Interviewer: The target is the disulfide bond reductase DsbH from Flavobacteriia.

Target sequence: MKRILTLFLLCVSICTYSQEANTLQNSFSKAKQEHKKVLFFFSGSDWCSPCVKFKRSYIDSEAFKDFSASNLIVFNADFPRQKKNALSKEQTSENEKLAEKYNPNGLFPLIILFDENGKIIRKWEELPQETVAEFISNLK

Starting nanobody, numbered sequentially like the target: EVKLVESGGGLVQPGGSLRLSCAASGSSYPATLMGWYRQTPGKQRDLVADILINGYAEYGDSVKGRFTISRDNTKNTVYLQMNSLKPEDTAVYYCYGLVRYRHDYWGQGTQVTVSS

Predicted starting complex, target first:
């Protein structure tokens, strides 16, 4: 009876830890530990055509993946509209709070480069006009 | 409460033009996305055109080059200029708005009929 109860309590503890939202504050904490910048962007993955183009042409490119692995913490604040694509309630709430703080004008995409302390280094208020190589150069 | 009110539909001959308007009221936030869908009986709504706050526009393939979407953010209003109209453009046209990142709204629809 004691051994079964101990395993149950351990399992419950593990399950509850896995349900938290990914927060921008956690991204800054990780960026500080690893001496990285944070690339933060707002997207509408199932309704925002230039957001989809940004992901496909920049974020998913091999050049960006190679640079990002050692140099960036990436945070995508997504706002899907289809029920099948819905994020958790916790993640939706985090993304909405971030939009109220950083995107009051509702720009999609909005792309912000932060230093590890949360200082804004650079912003793109639309799909970037530069090449992938130049975009990466602006992240350095 | 957000309301979308369409105007500008009607009957027109092939090759003619119409301009649709849709005003969004009841929101202190500009719509993130505004647009137009159309529906014929027995079919699902098809995207005609949509436009983001910054003016980035997308068009359905069958209307590219003939239709132009625009918006006036100060009036929270979207427009659809429809030129070179064809009988296959006959449909009910619905205004669509995405407000505060995830709240979508539909107008009641306006009939466009292209017929001799």

Designer: All structures and binding outcomes here are computed, not measured.

Interviewer: The first round makes E58D in the binder's CDR2 and Y101W in CDR3. What happens?

Designer: Computed binding goes up, and both edits are kept. Tyr101 lay against the target's Phe79, Ala99 and Phe108. Tryptophan keeps those contacts and reaches target Glu100, though it gives up a hydrogen bond to the backbone of Asn103. Position 58 only grazes target Ser49 either way. The larger ring plausibly covers this mostly hydrophobic patch better, but the edits aren't tested separately.

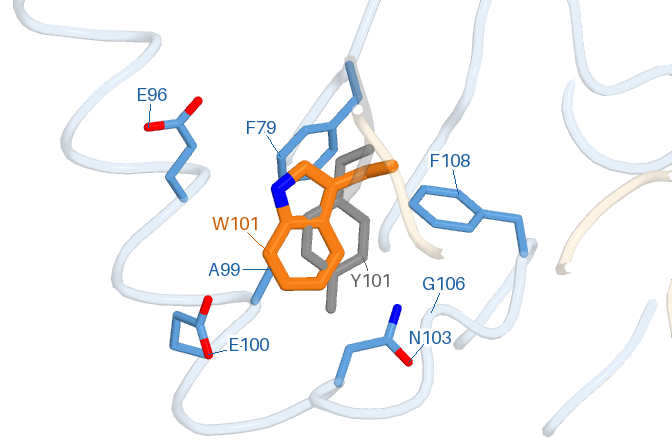
Y101W near target Phe79, Ala99, Glu100 and Phe108, with the old side chain gray, the new one orange and target residues blue. In every panel, a dashed line is a polar contact in that particular model; the text follows the consensus of the predictions, so the two can differ.

Interviewer: What about L33Y in CDR1 with D104R in CDR3?

Designer: That is a predicted loss. Tyr33 makes fuller contact with target Trp47 than leucine did, but the binder's Asp104 had a salt bridge to target Arg81. Arginine bonds to that residue's backbone instead and puts two positive charges together, which may be the cost.

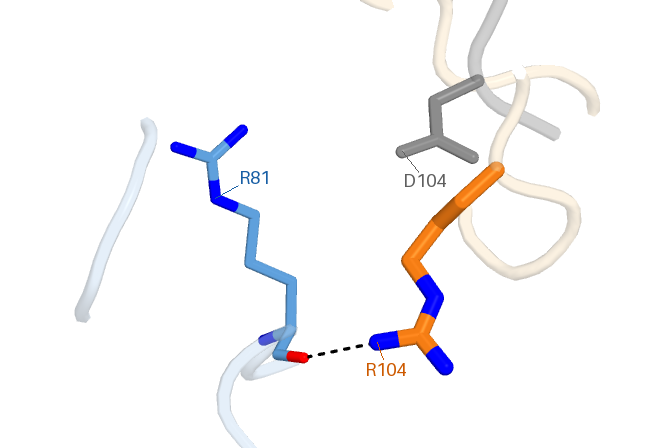
D104R beside target Arg81.

Interviewer: And L98D with D104K, both in CDR3?

Designer: Computed binding falls steeply. The binder's Leu98 rested against target Trp47 and Arg81, whereas aspartate leaves Trp47 and scarcely reaches Arg81. Lys104 also trades the salt bridge for a backbone hydrogen bond. Lost hydrophobic contact and charge repulsion could both contribute.

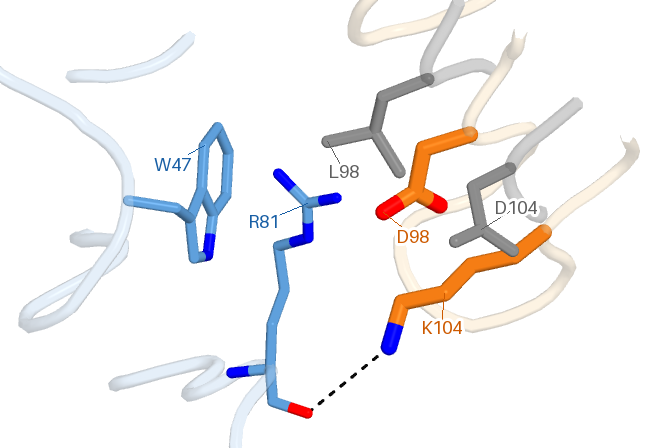
D104K and L98D with target Trp47 and Arg81.

Interviewer: Next come Y29F in CDR1 and H103G in CDR3.

Designer: The prediction is about level, so neither is adopted. The binder's Tyr29 only brushed target Pro104 and Asn105, and phenylalanine makes no lasting contact. Nor does binder position 103, before or after. Both seem peripheral.

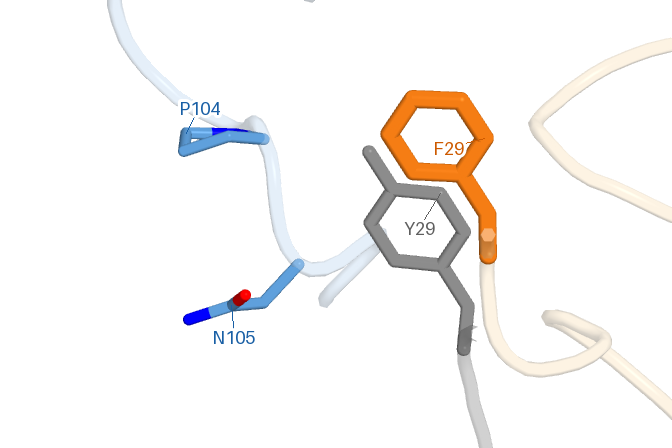
Y29F near target Pro104 and Asn105.

Interviewer: How do L98F and W101D fare in CDR3?

Designer: They bring a large predicted loss. Phe98 retains leucine's contacts with target Trp47 and Arg81. Asp101, however, abandons the whole patch that tryptophan covered and just skims target Glu96. A small acid seems poorly suited to a hydrophobic surface bordered by glutamates, though Phe98 may share the blame.

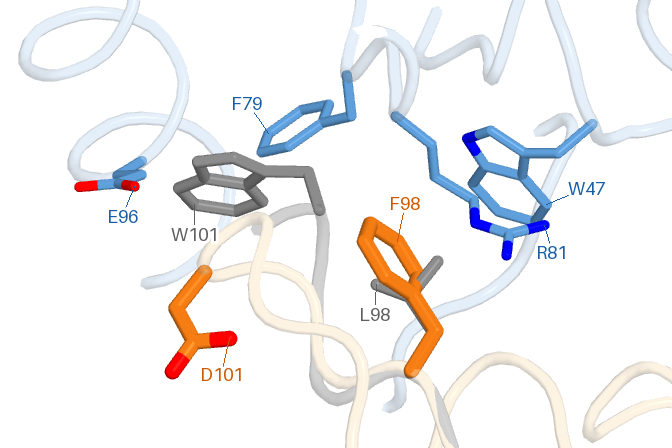
W101D and L98F with target Trp47, Phe79, Arg81 and Glu96, the old binder laid onto the new pose.

Interviewer: Suppose we take T32Y in CDR1 and L52W in CDR2.

Designer: Computed binding drops sharply, and the binder can't be placed reliably. Its Thr32 sat against target Trp47 and Phe108 and bonded to the Gly106 backbone, while its Leu52 touched target Pro50. Large rings may not fit there, but no new contacts are available to confirm that.

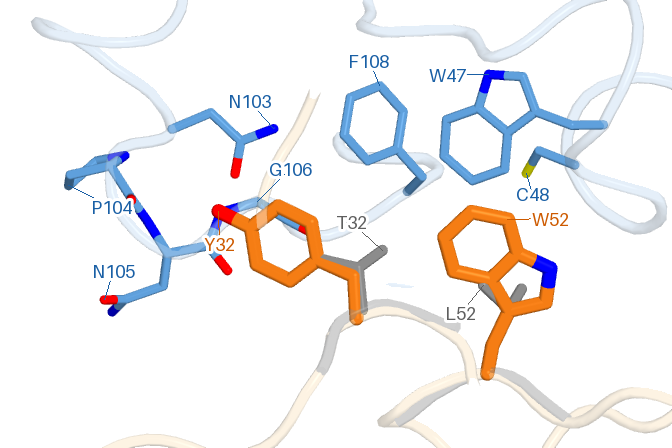
T32Y and L52W near target Trp47, Gly106 and Phe108, the variant laid onto the earlier design's pose.

Interviewer: What do Y56F in CDR2 and Y96H in CDR3 do?

Designer: Computed binding hardly moves, and the best design so far stands. The ring at binder position 56 stays on target Pro50, exchanging Ser49 for Lys53 as its other partner. His96 loses tyrosine's hydrogen bond to target Arg81. Neither hydroxyl looks essential, unless the effects cancel.

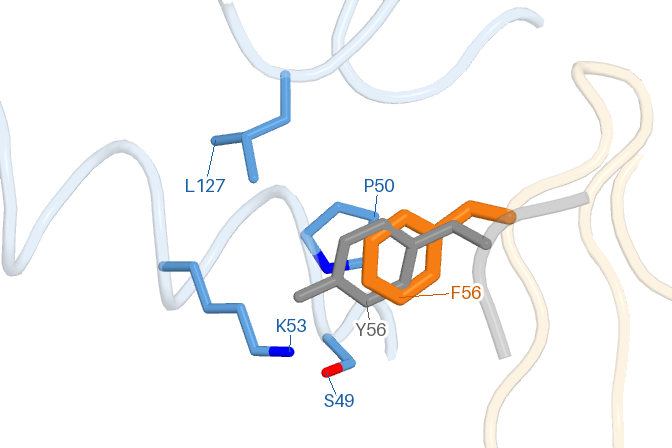
Y56F among target Ser49, Pro50, Lys53 and Leu127.

Interviewer: Then N54D in CDR2 with D104N in CDR3?

Designer: There is no clear predicted change, so both are dropped. The binder's Asn54 was at the fringe of target Glu125 and Glu126, and aspartate puts a like charge near Glu126. Asn104 forfeits the salt bridge to target Arg81. Both look unfavorable, but the binder's framework Tyr37 gains a hydrogen bond to Arg81, which may compensate.

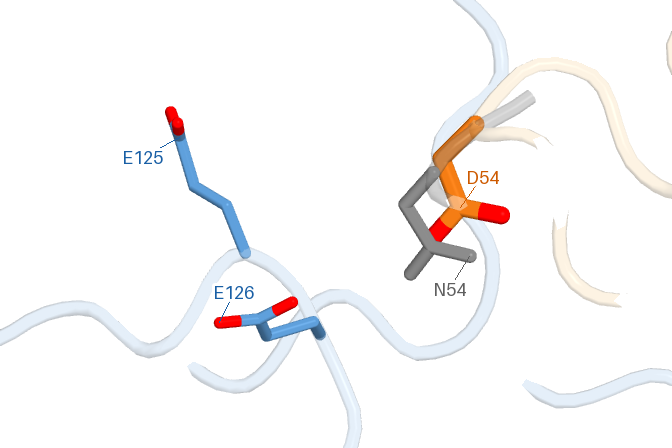
N54D beside target Glu125 and Glu126.

Interviewer: And N54R with D104E, at the same positions?

Designer: This pair gives a predicted gain and joins the best design so far. Arg54 forms a salt bridge with target Glu125, which asparagine hardly reached. The binder's Glu104 preserves the bridge to target Arg81. The new charge pair is the likelier cause, although the longer acid may help too.

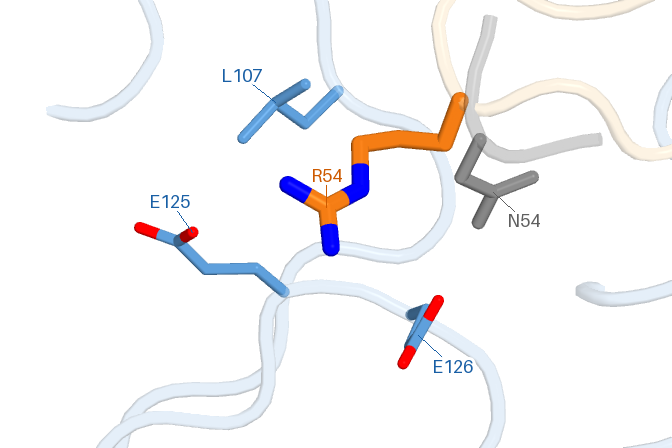
N54R with target Leu107, Glu125 and Glu126.

Interviewer: What follows from T32R in CDR1 and L98F in CDR3?

Designer: Computed binding goes far down. Arg32 still touches target Trp47 and Phe108 and adds Gly106, while Phe98 meets Trp47 as leucine did. The contacts don't explain the loss. Crowding is possible, since both side chains grow beside the same tryptophan.

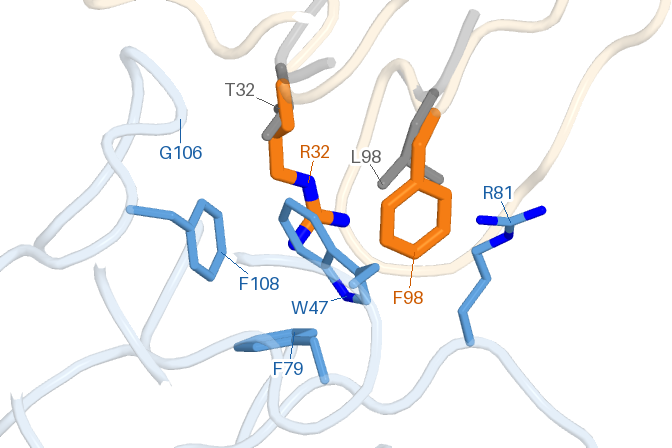
T32R and L98F with target Trp47, Phe79, Arg81, Gly106 and Phe108.

Interviewer: How about T32S in CDR1 and Y56W in CDR2?

Designer: Up goes computed binding, and both carry forward. Ser32 lets go of target Trp47 but stays against Phe108 and hydrogen-bonds to the Gly106 backbone, as threonine did in some earlier models. Trp56 keeps tyrosine's contact with target Pro50, reaches Leu127 and hydrogen-bonds to Ser49. A compact hydroxyl seems to suit the first site, and a broad ring with a hydrogen-bond donor the second. Either could drive the gain.

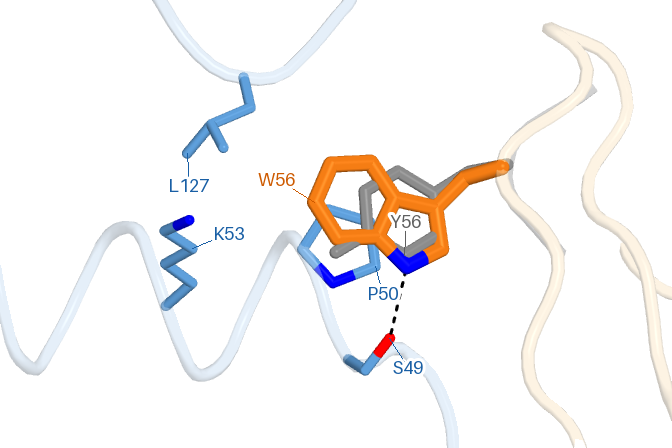
Y56W among target Ser49, Pro50, Lys53 and Leu127.

Interviewer: Now I53R in CDR2 with E104I in CDR3.

Designer: The predicted loss is large. The binder's Ile53 lay against target Leu107, and arginine exchanges that hydrophobic contact for a hydrogen bond to the Asn105 backbone. Ile104 cannot form a salt bridge with target Arg81, and binder Tyr37 also loses its bond there. Since Asn104 was tolerated earlier, the missing bridge alone probably isn't the explanation.

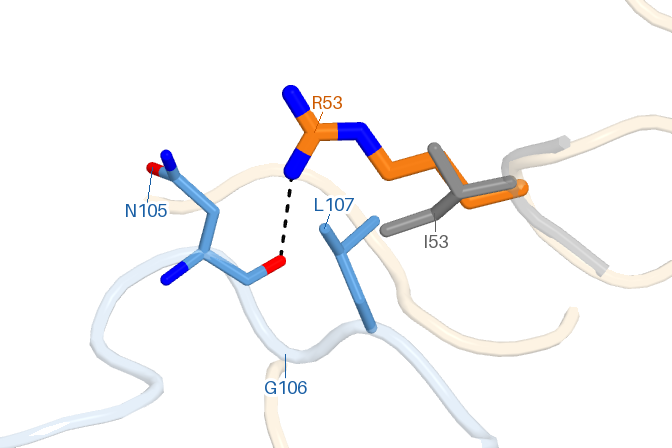
I53R near target Asn105, Gly106 and Leu107.

Interviewer: What of P30I in CDR1 and R54F in CDR2?

Designer: Computed binding plunges, with no dependable pose. The binder's Pro30 had rested on target Asn105, and its Arg54 touched Leu107 while pairing with Glu125. Phenylalanine cannot make that pair, and removing proline may loosen CDR1, but both explanations are conjecture.

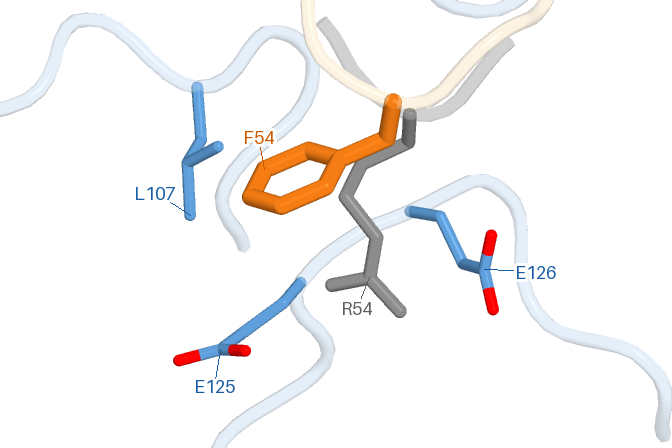
R54F near target Leu107, Glu125 and Glu126, the variant laid onto the earlier design's pose.

Interviewer: And W56Y in CDR2 alongside W101L in CDR3?

Designer: The result is a predicted loss. Tyr56 holds on to target Pro50 but loses Leu127 and the bond to Ser49. Leu101 keeps target Phe79, Ala99 and Phe108 but no longer reaches Glu100. Both smaller side chains cover less surface, which probably accounts for the decline.

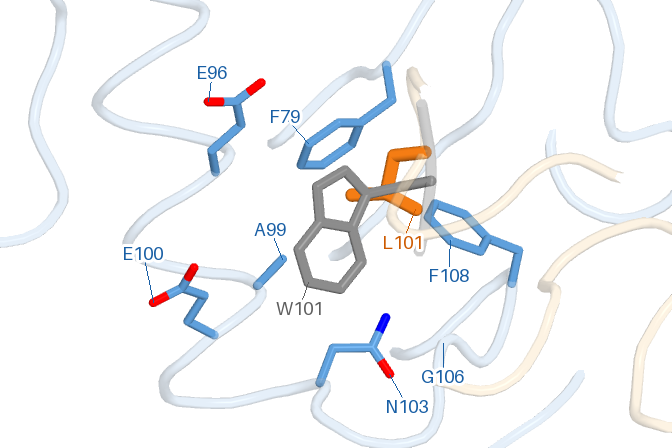
W101L near target Phe79, Ala99, Glu100 and Phe108.

Interviewer: What happens with L52T in CDR2 and R102G in CDR3?

Designer: Computed binding goes down heavily, and the pose becomes uncertain. The binder's Leu52 spanned target Trp47 and Pro50, and its Arg102 formed a salt bridge with target Glu96. Threonine offers less hydrophobic surface, and glycine removes the charge while adding flexibility. Either might undermine the interface.

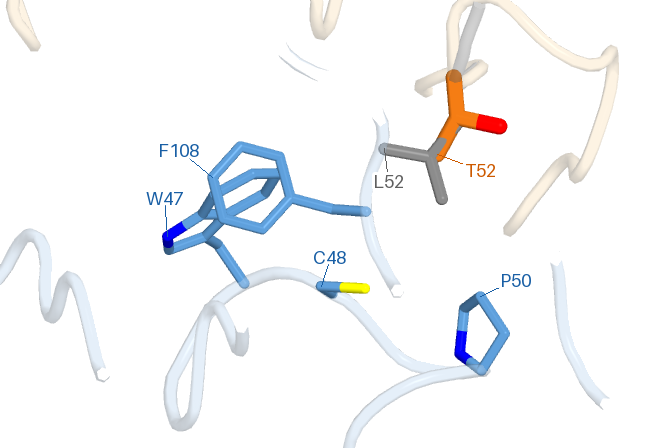
L52T near target Trp47, Cys48, Pro50 and Phe108, the variant laid onto the earlier design's pose.

Interviewer: Which design comes out best overall?

Designer: The one carrying T32S, N54R, Y56W, E58D, Y101W and D104E. Its predicted binding is far better than the starting design's, and its interface is modelled with confidence.

Its sequence is: EVKLVESGGGLVQPGGSLRLSCAASGSSYPASLMGWYRQTPGKQRDLVADILIRGWADYGDSVKGRFTISRDNTKNTVYLQMNSLKPEDTAVYYCYGLVRWRHEYWGQGTQVTVSS

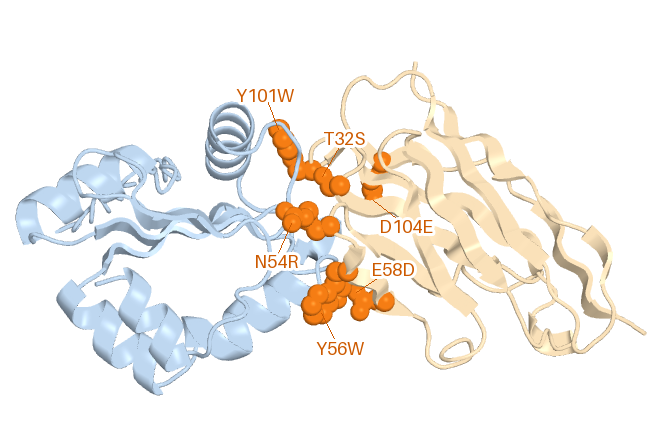
The final complex, with the target pale blue, the binder pale orange and side chains that differ from the start as orange spheres.

Interviewer: So what does this target want from a binder?

Designer: The predictions favor tryptophan at binder position 101, over target Phe79, Ala99 and Phe108, and at position 56, over target Pro50 and Leu127. They also favor keeping the binder's moderate-sized hydrophobic residues, with Leu33, Leu52 and Leu98 around target Trp47 and Ile53 on Leu107. Position 32 appears to need something small that can bond to the target's Gly106 backbone.

Around that core, the favored design matches charges. Binder Arg54, Arg100 and Arg102 meet target Glu125, Glu100 and Glu96, respectively. Binder Glu104, Tyr37 and Tyr96 engage target Arg81.

The predictions argue against bulk at binder positions 32 and 52, replacing Leu98 or Ile53, shrinking Trp101, and a positive or hydrophobic residue at 104. They also discourage giving up Pro30, Arg54 or Arg102. Because the edits all came in pairs, each single-position preference remains an inference.